# Nanobody substitutions against Kordia outer membrane porin F

Target, outer membrane porin F from Kordia (possibly a single domain): MKKLNFILILSCFFFVGKVFSQDHSEKIDALAEQLKFKSSISLELKKESVDVLDTIANILKTTSYTYNIESHSGMRGKSSDNLIKTQKRAIIIKKALVKRGINPSRLNTVGFGETSPKTSMPNTRGRSWNERIELIKKE

Starting nanobody, numbered sequentially along its chain: DVQLQESGGGLVQAGGSLRLSCAASGSISSFDSTGWWRQAPGKEREFVARIYGPDTTQLADSVKGRFTISIDSAENTLALQMNRLKPEDTAVYYCFALDINGYWGQGTQVTVSS

Backbone model:
């Protein structure tokens, strides 16, 4: 009885400790997937991305981690154009988070163009999945 | 007004090594990413390697385990060490730097003979 309660308390402390270290990565991944530009060639964020950026910024304020803002495109167009487009998109996300109070030294940007695809599907859904923003924790 | 200049290209036999360097007129560590692309005759430029954020490297699958990319901050250069070269590595190699804009060097020829 008393031994069982002690073991339960000790197990809770270990489990609670791990939970309190808070792995935001899954939550940030899901939010970053919701960041959308108005079209495949646009440098303007969709209106819905404003609320998403607010939520991401609030999460980032709870820790001191550094993040890479990684931007990707689909396979259409010239690789050099896709590289520039994706870099500019990553910078736009960085500027939006800085405007929401994130220290710019915590945010690195990189445009990948089409050189790191998530899926090889050649259809519209596959191209949409490859056109994405990711926030990758760097510590 | 960024200037990038590649050096170190040449002719090498299959299995050999070359080291490419890229000198920058500005601080190379100030870019969001820097890297190497290549263009074989009749083909589009293709990605080879990059450094970003600020010490993360990515290599194309075709060169993983053979090529290494690095920055020498003291010399203000980007380097590509190319080992175990294959004839299919024959291309013009371009240094690339990225901030809000993209900057390309003029390229250096690498020719790998069989």
């Amino acid at each position: 009885m008393k031994k069982l309660n002690f073991i339960l308390i000790l197990s809770c402390f270990f489990f609670v400790g791990k939970v309190f270290s808070q792995d935001h990565s899954e939550k940030i991944d899901a939010l970053a997937e919701q960041l959308k530009f108005k079209s495949s060639i646009s440098l303007e964020l969709k209106k819905e991305s404003v609320d998403v950026l607010d939520t991401i910024a609030n999460i980032l304020k709870t820790t001191s981690y550094t993040y890479n803002i990684e931007s990707h495109s689909g396979m259409r167009g010239k690789s050099s154009d896709n590289l520039i487009k994706t870099q500019k998109r990553a910078i736009i996300i960085k500027k939006a988070l800085v405007k929401r109070g994130i220290n710019p030294s915590r945010l690195n940007t990189v445009g990948f163009g089409e050189t790191s695809p998530k899926t090889s599907m050649p259809n519209t859904r596959g191209r949409s999945w490859n056109e994405r923003i990711e926030l990758i924790k760097k510590e | 007004d960024v200037q990038l200049q590649e050096s170190g290209g040449g002719l090498v036999q299959a299995g050999g090594s070359l080291r490419l360097s890229c000198a920058a007129s500005g601080s190379i560590s100030s870019f969001d990413s820097t890297g190497w692309w290549r263009q074989a005759p009749g083909k589009e430029r293709e990605f080879v390697a990059r450094i970003y954020g600020p010490d993360t490297t990515q290599l194309a699958d075709s060169v993983k385990g053979r090529f290494t990319i690095s920055i020498d901050s003291a010399e203000n250069t980007l380097a590509l060490q190319m080992n175990r070269l294959k004839p299919e590595d024959t291309a013009v190699y371009y240094c690339f730097a990225l901030d809000i804009n993209g900057y390309w060097g003029q390229g250096t020829q690498v020719t790998v003979s069989s």

All structures and binding effects here come from computer prediction, not measurement.

## Y52->R

Q: In the binder's CDR2, Y52 rests against target N68, V110 and F112. How does Y52->R alter predicted recognition?

A: Recognition worsens greatly, and no reliable complex emerges. A flexible, charged arginine probably cannot replace the flat ring on this partly hydrophobic patch. The starting design remains the reference.

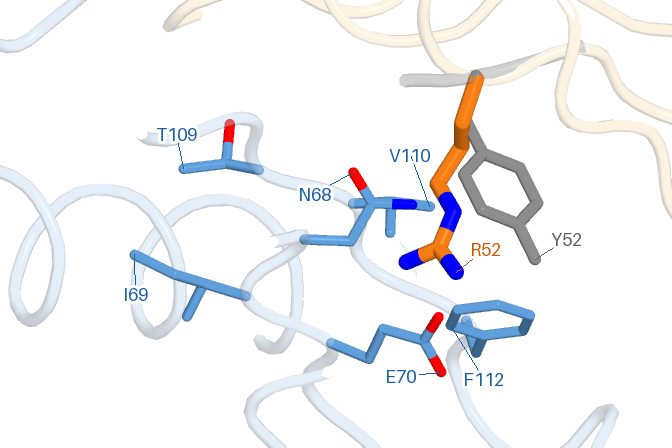
Y52->R overlaid on the reference pose near N68, V110 and F112, with the old side chain gray, the new one orange and target residues blue. Only one of the repeated predictions is pictured each time, with dashes for its possible hydrogen bonds; the description keeps to bonds found in a majority of the models.

## D32->L + G53->Y + L98->W + D99->T

Q: Binder D32 (CDR1) hydrogen-bonds to target Q87 and T109, and G53 grazes N68, N108 and K138. In CDR3, L98 lies against target L83 and Q87, while D99 brushes Q87 and I91. Are these substitutions likely to reinforce the interaction?

A: No, it is likely undermined severely, with no dependable pose. Leucine cannot make aspartate's hydrogen bonds, and the added rings may crowd the interface.

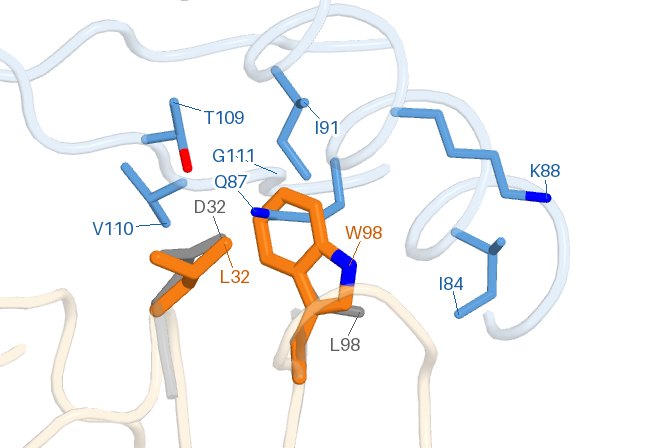
L98->W + D32->L overlaid on the reference pose near target Q87, I91 and T109.

## D32->Q + T56->D + L98->I + D99->G

Q: Alongside binder D32, L98 and D99, this mutant changes CDR2's T56, which hydrogen-bonds to target K138. Is it predicted to bind better or worse?

A: Much worse, apparently, and the model cannot place it with confidence. Glutamine may be too long for position 32, though no substitution can be singled out.

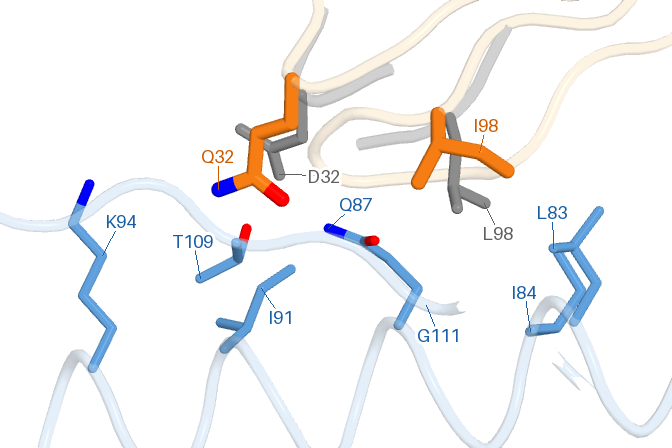
L98->I + D32->Q overlaid on the reference pose near target L83, Q87 and T109.

## D55->S + D99->G + I100->W + G102->A

Q: Binder D55 skims target K138. In CDR3, D99 brushes target Q87 and I91, I100 leans on I91, and G102 just reaches I84. Do these substitutions weaken or strengthen predicted binding?

A: They strengthen it, and this mutant becomes the reference. W100 spans the target's helical K88, I91 and I92, and A102 settles against I84. S55 has no lasting contact, and G99 stays marginal. Binder Q58 replaces R50 in hydrogen-bonding to target T115. Broader nonpolar coverage of the helix plausibly helps, but the four substitutions share the credit.

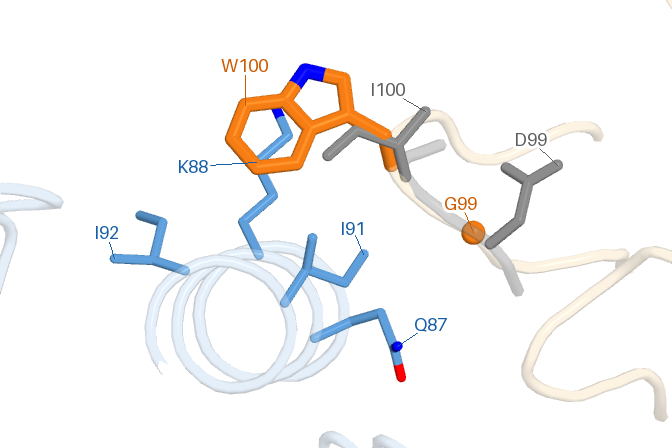
I100->W + D99->G beside target Q87, K88, I91 and I92.

## D32->N + R50->V + Y52->D + F96->L

Q: Binder D32 bonds to target Q87 and T109, R50 (CDR2) bonds to the G111 backbone, Y52 covers V110 and F112, and F96 (CDR3) meets L83. With these substitutions, is modelled binding tightened or loosened?

A: Greatly loosened, by the look of it, with no trustworthy pose. Shortening both CDR2 side chains may release the target's V110 to F112 stretch.

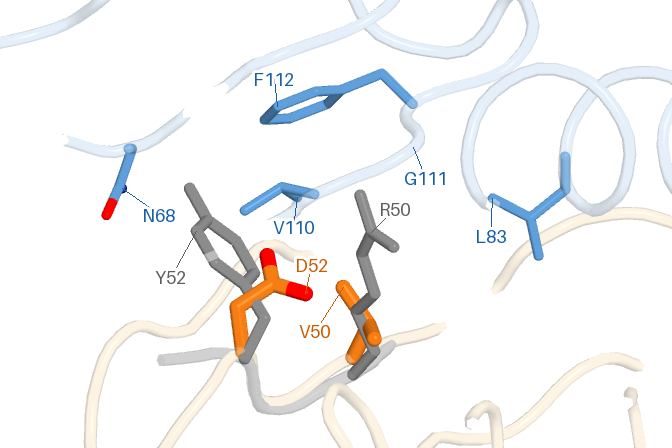
Y52->D + R50->V overlaid on the reference pose near target V110, G111 and F112.

## D32->N

Q: Binder D32 hydrogen-bonds to target Q87 and T109. Does D32->N alone bring about stronger predicted binding than the reference's?

A: No, computed binding weakens. Asparagine keeps the same contacts, so they do not explain the drop. The negative charge itself may matter.

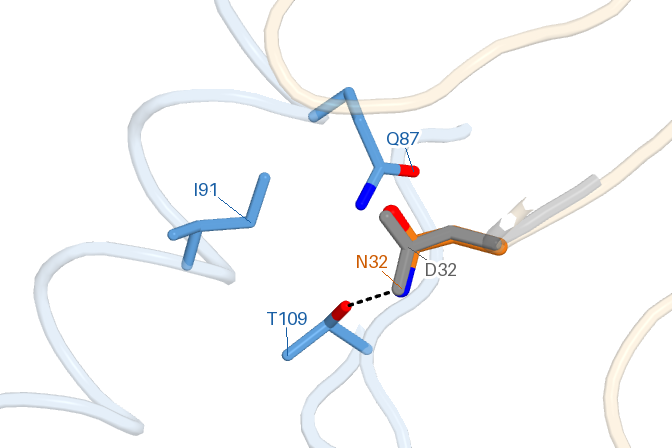
D32->N beside target Q87, I91 and T109.

## L98->N

Q: Binder L98 nestles against target L83, I84 and Q87. How does L98->N alter predicted recognition?

A: Recognition is essentially unchanged, and the reference keeps leucine. N98 still meets target Q87 and hydrogen-bonds to the L83 backbone. Binder R50 regains its bond to target T115, while D32 loses its bond to Q87. Gains and losses seem to cancel.

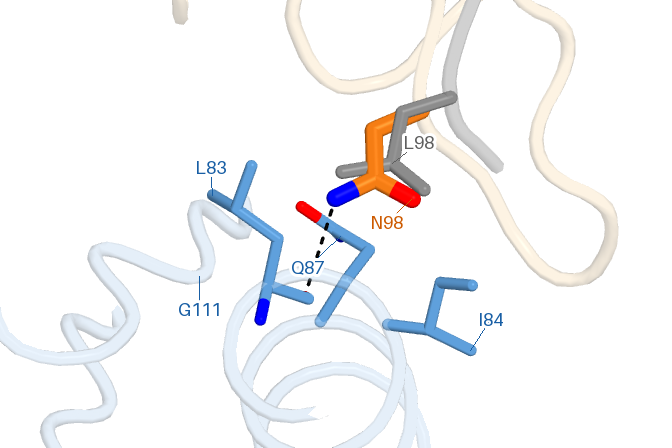
L98->N beside target L83, I84 and Q87.

## D32->T

Q: Binder D32 links target Q87, on a helix, with T109, on a strand. Is D32->T likely to reinforce the interaction?

A: No, it is likely undermined badly. T32 bonds only to target Q87. Threonine lacks both aspartate's charge and its reach, which may explain why it fares worse than asparagine.

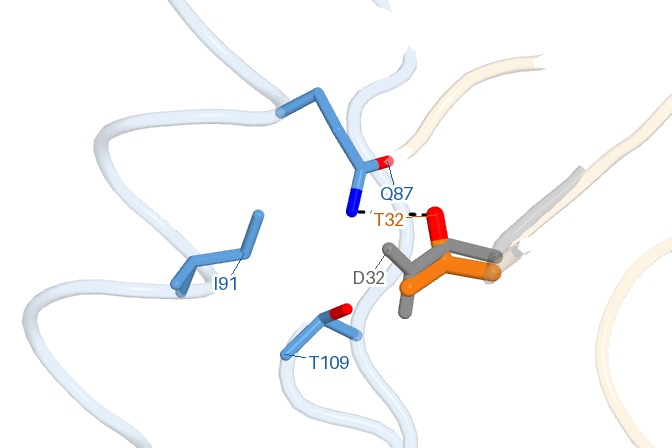
D32->T beside target Q87, I91 and T109.

## R50->K

Q: Binder R50 hydrogen-bonds to the backbone of target G111. Would the nanobody be expected to bind better or worse after R50->K?

A: Far worse, apparently. K50 keeps that bond and adds contact with target F112, while binder W104 leaves target S80. These shifts hardly explain so large a loss, but arginine's broad, flat tip may offer something beyond charge.

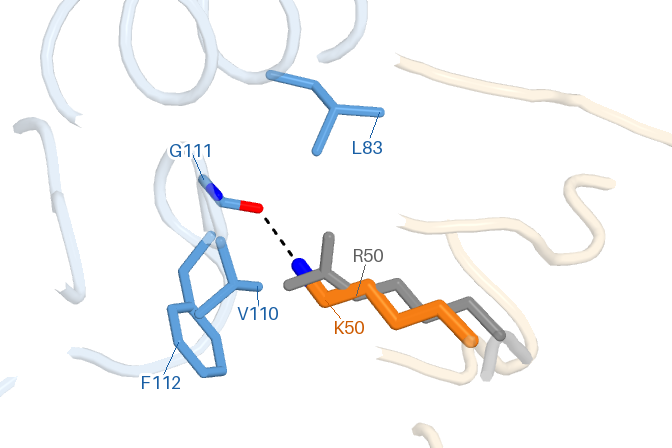
R50->K beside target V110, G111 and F112.

## W100->V

Q: Binder W100 covers target K88, I91 and I92. Does W100->V weaken or strengthen predicted binding?

A: It weakens it sharply. V100 only grazes target K88 and I91. Valine is hydrophobic too, so this patch seems to reward size.

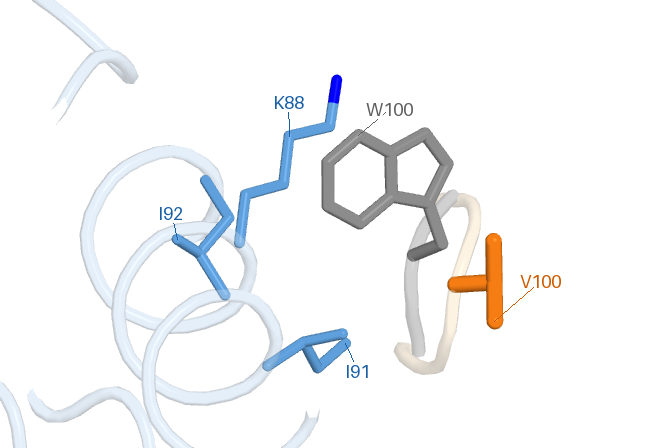
W100->V beside target K88, I91 and I92.

## R50->G + L98->R + G99->D + W100->H

Q: Binder R50 holds the target's G111 backbone, while L98, G99 and W100 line the helix from L83 to I92. With these substitutions, is modelled binding tightened or loosened?

A: Drastically loosened, by the look of it, and no convincing complex forms. Removing the arginine while making CDR3 more polar probably erodes both footholds.

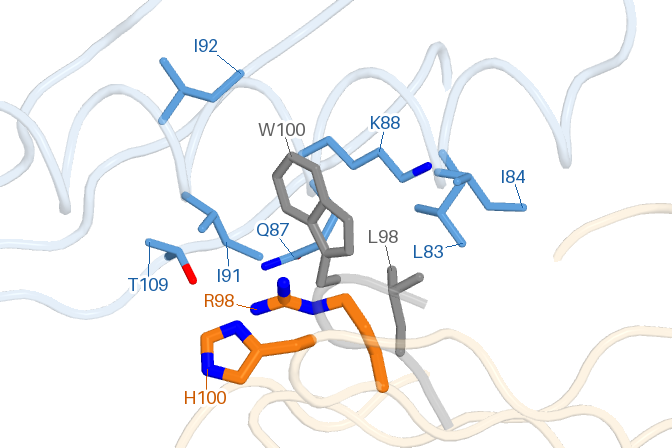
L98->R + W100->H overlaid on the reference pose near target L83, Q87 and I91.

## L98->I

Q: Binder L98 sits against target L83, I84 and Q87. Does L98->I bring about stronger predicted binding?

A: No, modelled binding weakens. I98 touches the same residues, and binder R50 gains a bond to target T115, so the contacts leave this unexplained. Isoleucine branches nearer the backbone than leucine or asparagine, which may fit less well.

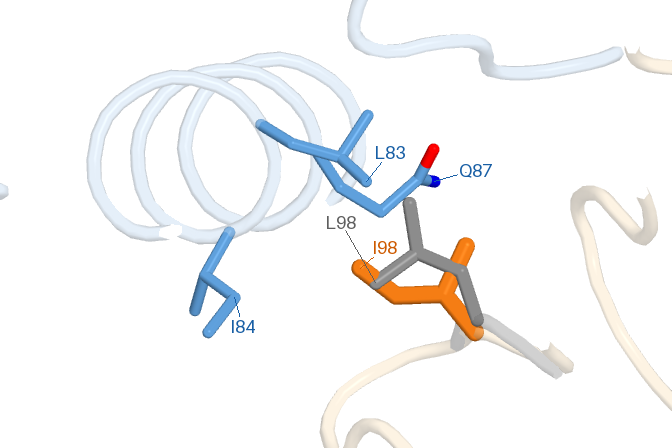
L98->I beside target L83, I84 and Q87.

## D32->S + Y52->N + F96->Y + L98->I

Q: Binder D32 bonds to target Q87 and T109, Y52 covers V110 and F112, and F96 and L98 meet L83. How do these substitutions alter predicted recognition?

A: Recognition worsens markedly, and the pose is uncertain. L98->I is unfavorable alone, and losing the aspartate and the ring at 52 probably compounds it.

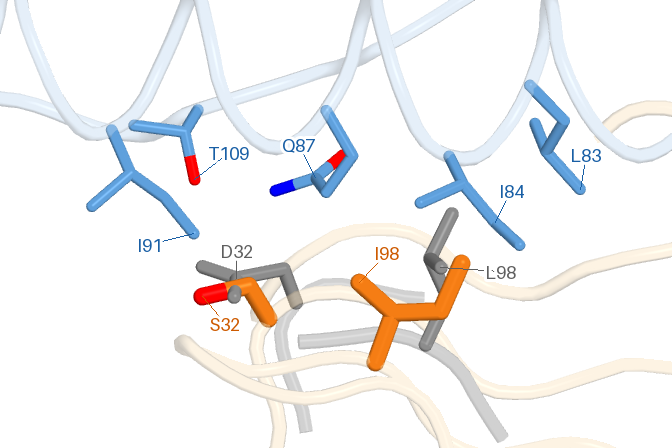
L98->I + D32->S beside target L83, Q87 and T109.

## R50->K + P54->S + L98->R + G99->N

Q: Binder R50 bonds to target G111, P54 has no stable contact, L98 lies on the helix, and G99 brushes Q87 and I91. Are these substitutions likely to reinforce the interaction?

A: No, it is likely undermined, and the nanobody docks differently. K50 and R98 form salt bridges with target E114, R98 bonds to the G77 backbone, and N99 skims G77 and K78. The new charge pairs seemingly cannot repay the original fit.

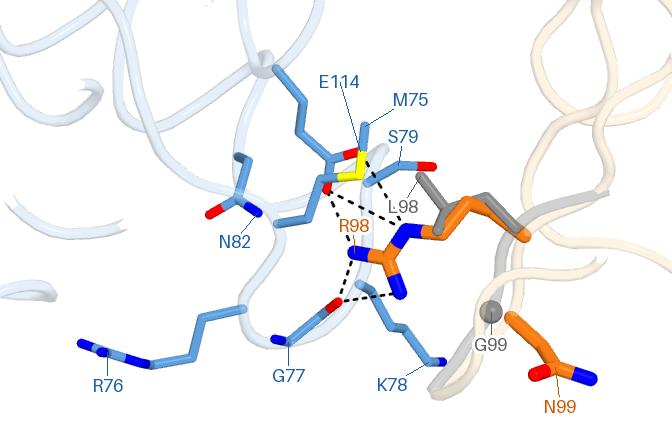
L98->R + G99->N near target G77, K78 and E114, with the reference overlaid on the new pose.

## F96->L

Q: Binder F96 presses against target L83. Is the nanobody predicted to bind better or worse after F96->L?

A: Better, the prediction says, making this the reference. L96 scarcely reaches target L83, but binder Y52 now meets N68 and hydrogen-bonds to E70. Binder R50 takes over the T115 bond from Q58, and W37 leaves target S79 and S80. The smaller side chain may let CDR2 seat more closely.

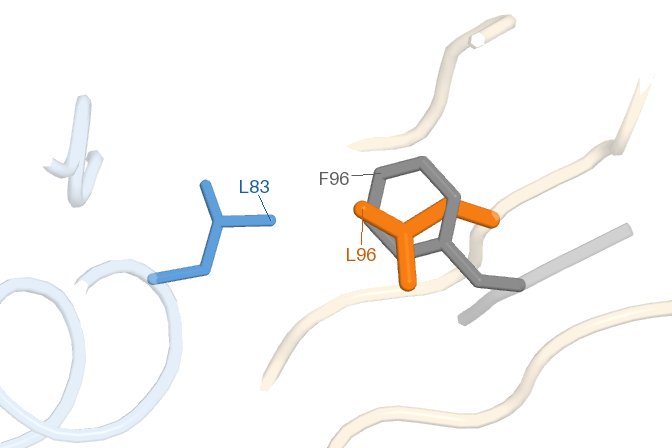
F96->L beside target L83.

## D32->Y + R50->P + Y52->L + W100->D

Q: Binder D32, R50 and Y52 hydrogen-bond to target T109, T115 and E70 respectively, and W100 covers K88, I91 and I92. Do these substitutions weaken or strengthen predicted binding?

A: They weaken it heavily, leaving no credible pose. Disrupting those bonds and putting a charge against the target's isoleucines probably both contribute.

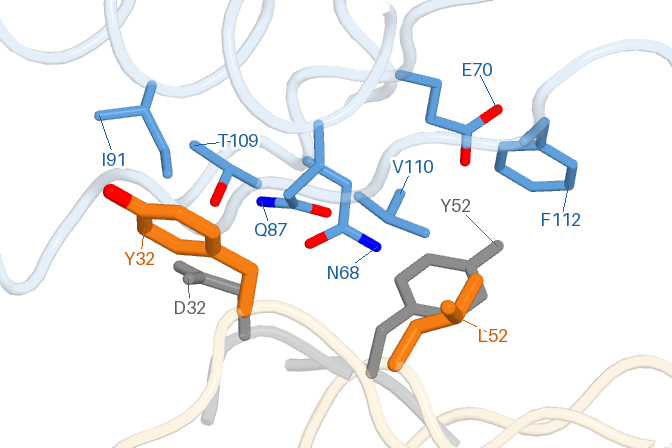
Y52->L + D32->Y overlaid on the reference pose near target E70, T109 and F112.

## The final design

The best design carries D55->S + F96->L + D99->G + I100->W + G102->A. Its modelled interface is confident, and its predicted binding is far better than the starting nanobody's.

Final sequence: DVQLQESGGGLVQAGGSLRLSCAASGSISSFDSTGWWRQAPGKEREFVARIYGPSTTQLADSVKGRFTISIDSAENTLALQMNRLKPEDTAVYYCLALGWNAYWGQGTQVTVSS

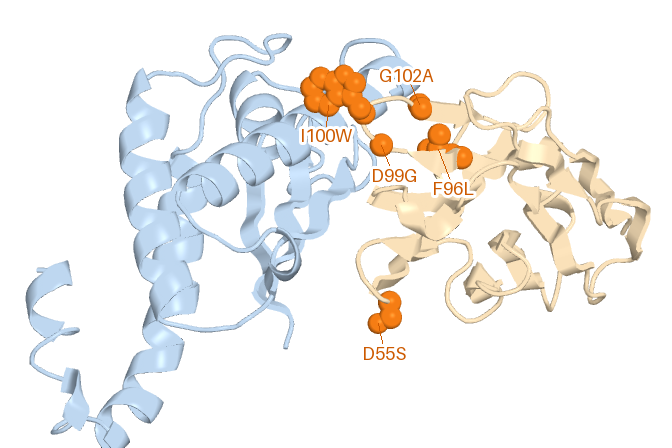
The final complex, with the target pale blue, the binder pale orange and side chains differing from the start as orange spheres.

## What this target wants

Along the target's helix, the predictions favor tryptophan at binder position 100, covering K88, I91 and I92, and leucine over phenylalanine at 96. Position 98 accepts leucine or asparagine. Binder A102 meets target I84, and framework W37 and W104 meet L83, though none is tested alone.

On the neighboring strands and loop, they favor binder aspartate 32 bonding to target T109, arginine 50 engaging F112 and T115, and tyrosine 52 covering N68, V110 and F112 while bonding to E70.

They disfavor shrinking 100, isoleucine at 98, arginine at 52, and even conservative swaps such as D32->N or R50->K. Every mutant that alters 32, 50 or 52 is predicted to bind less well.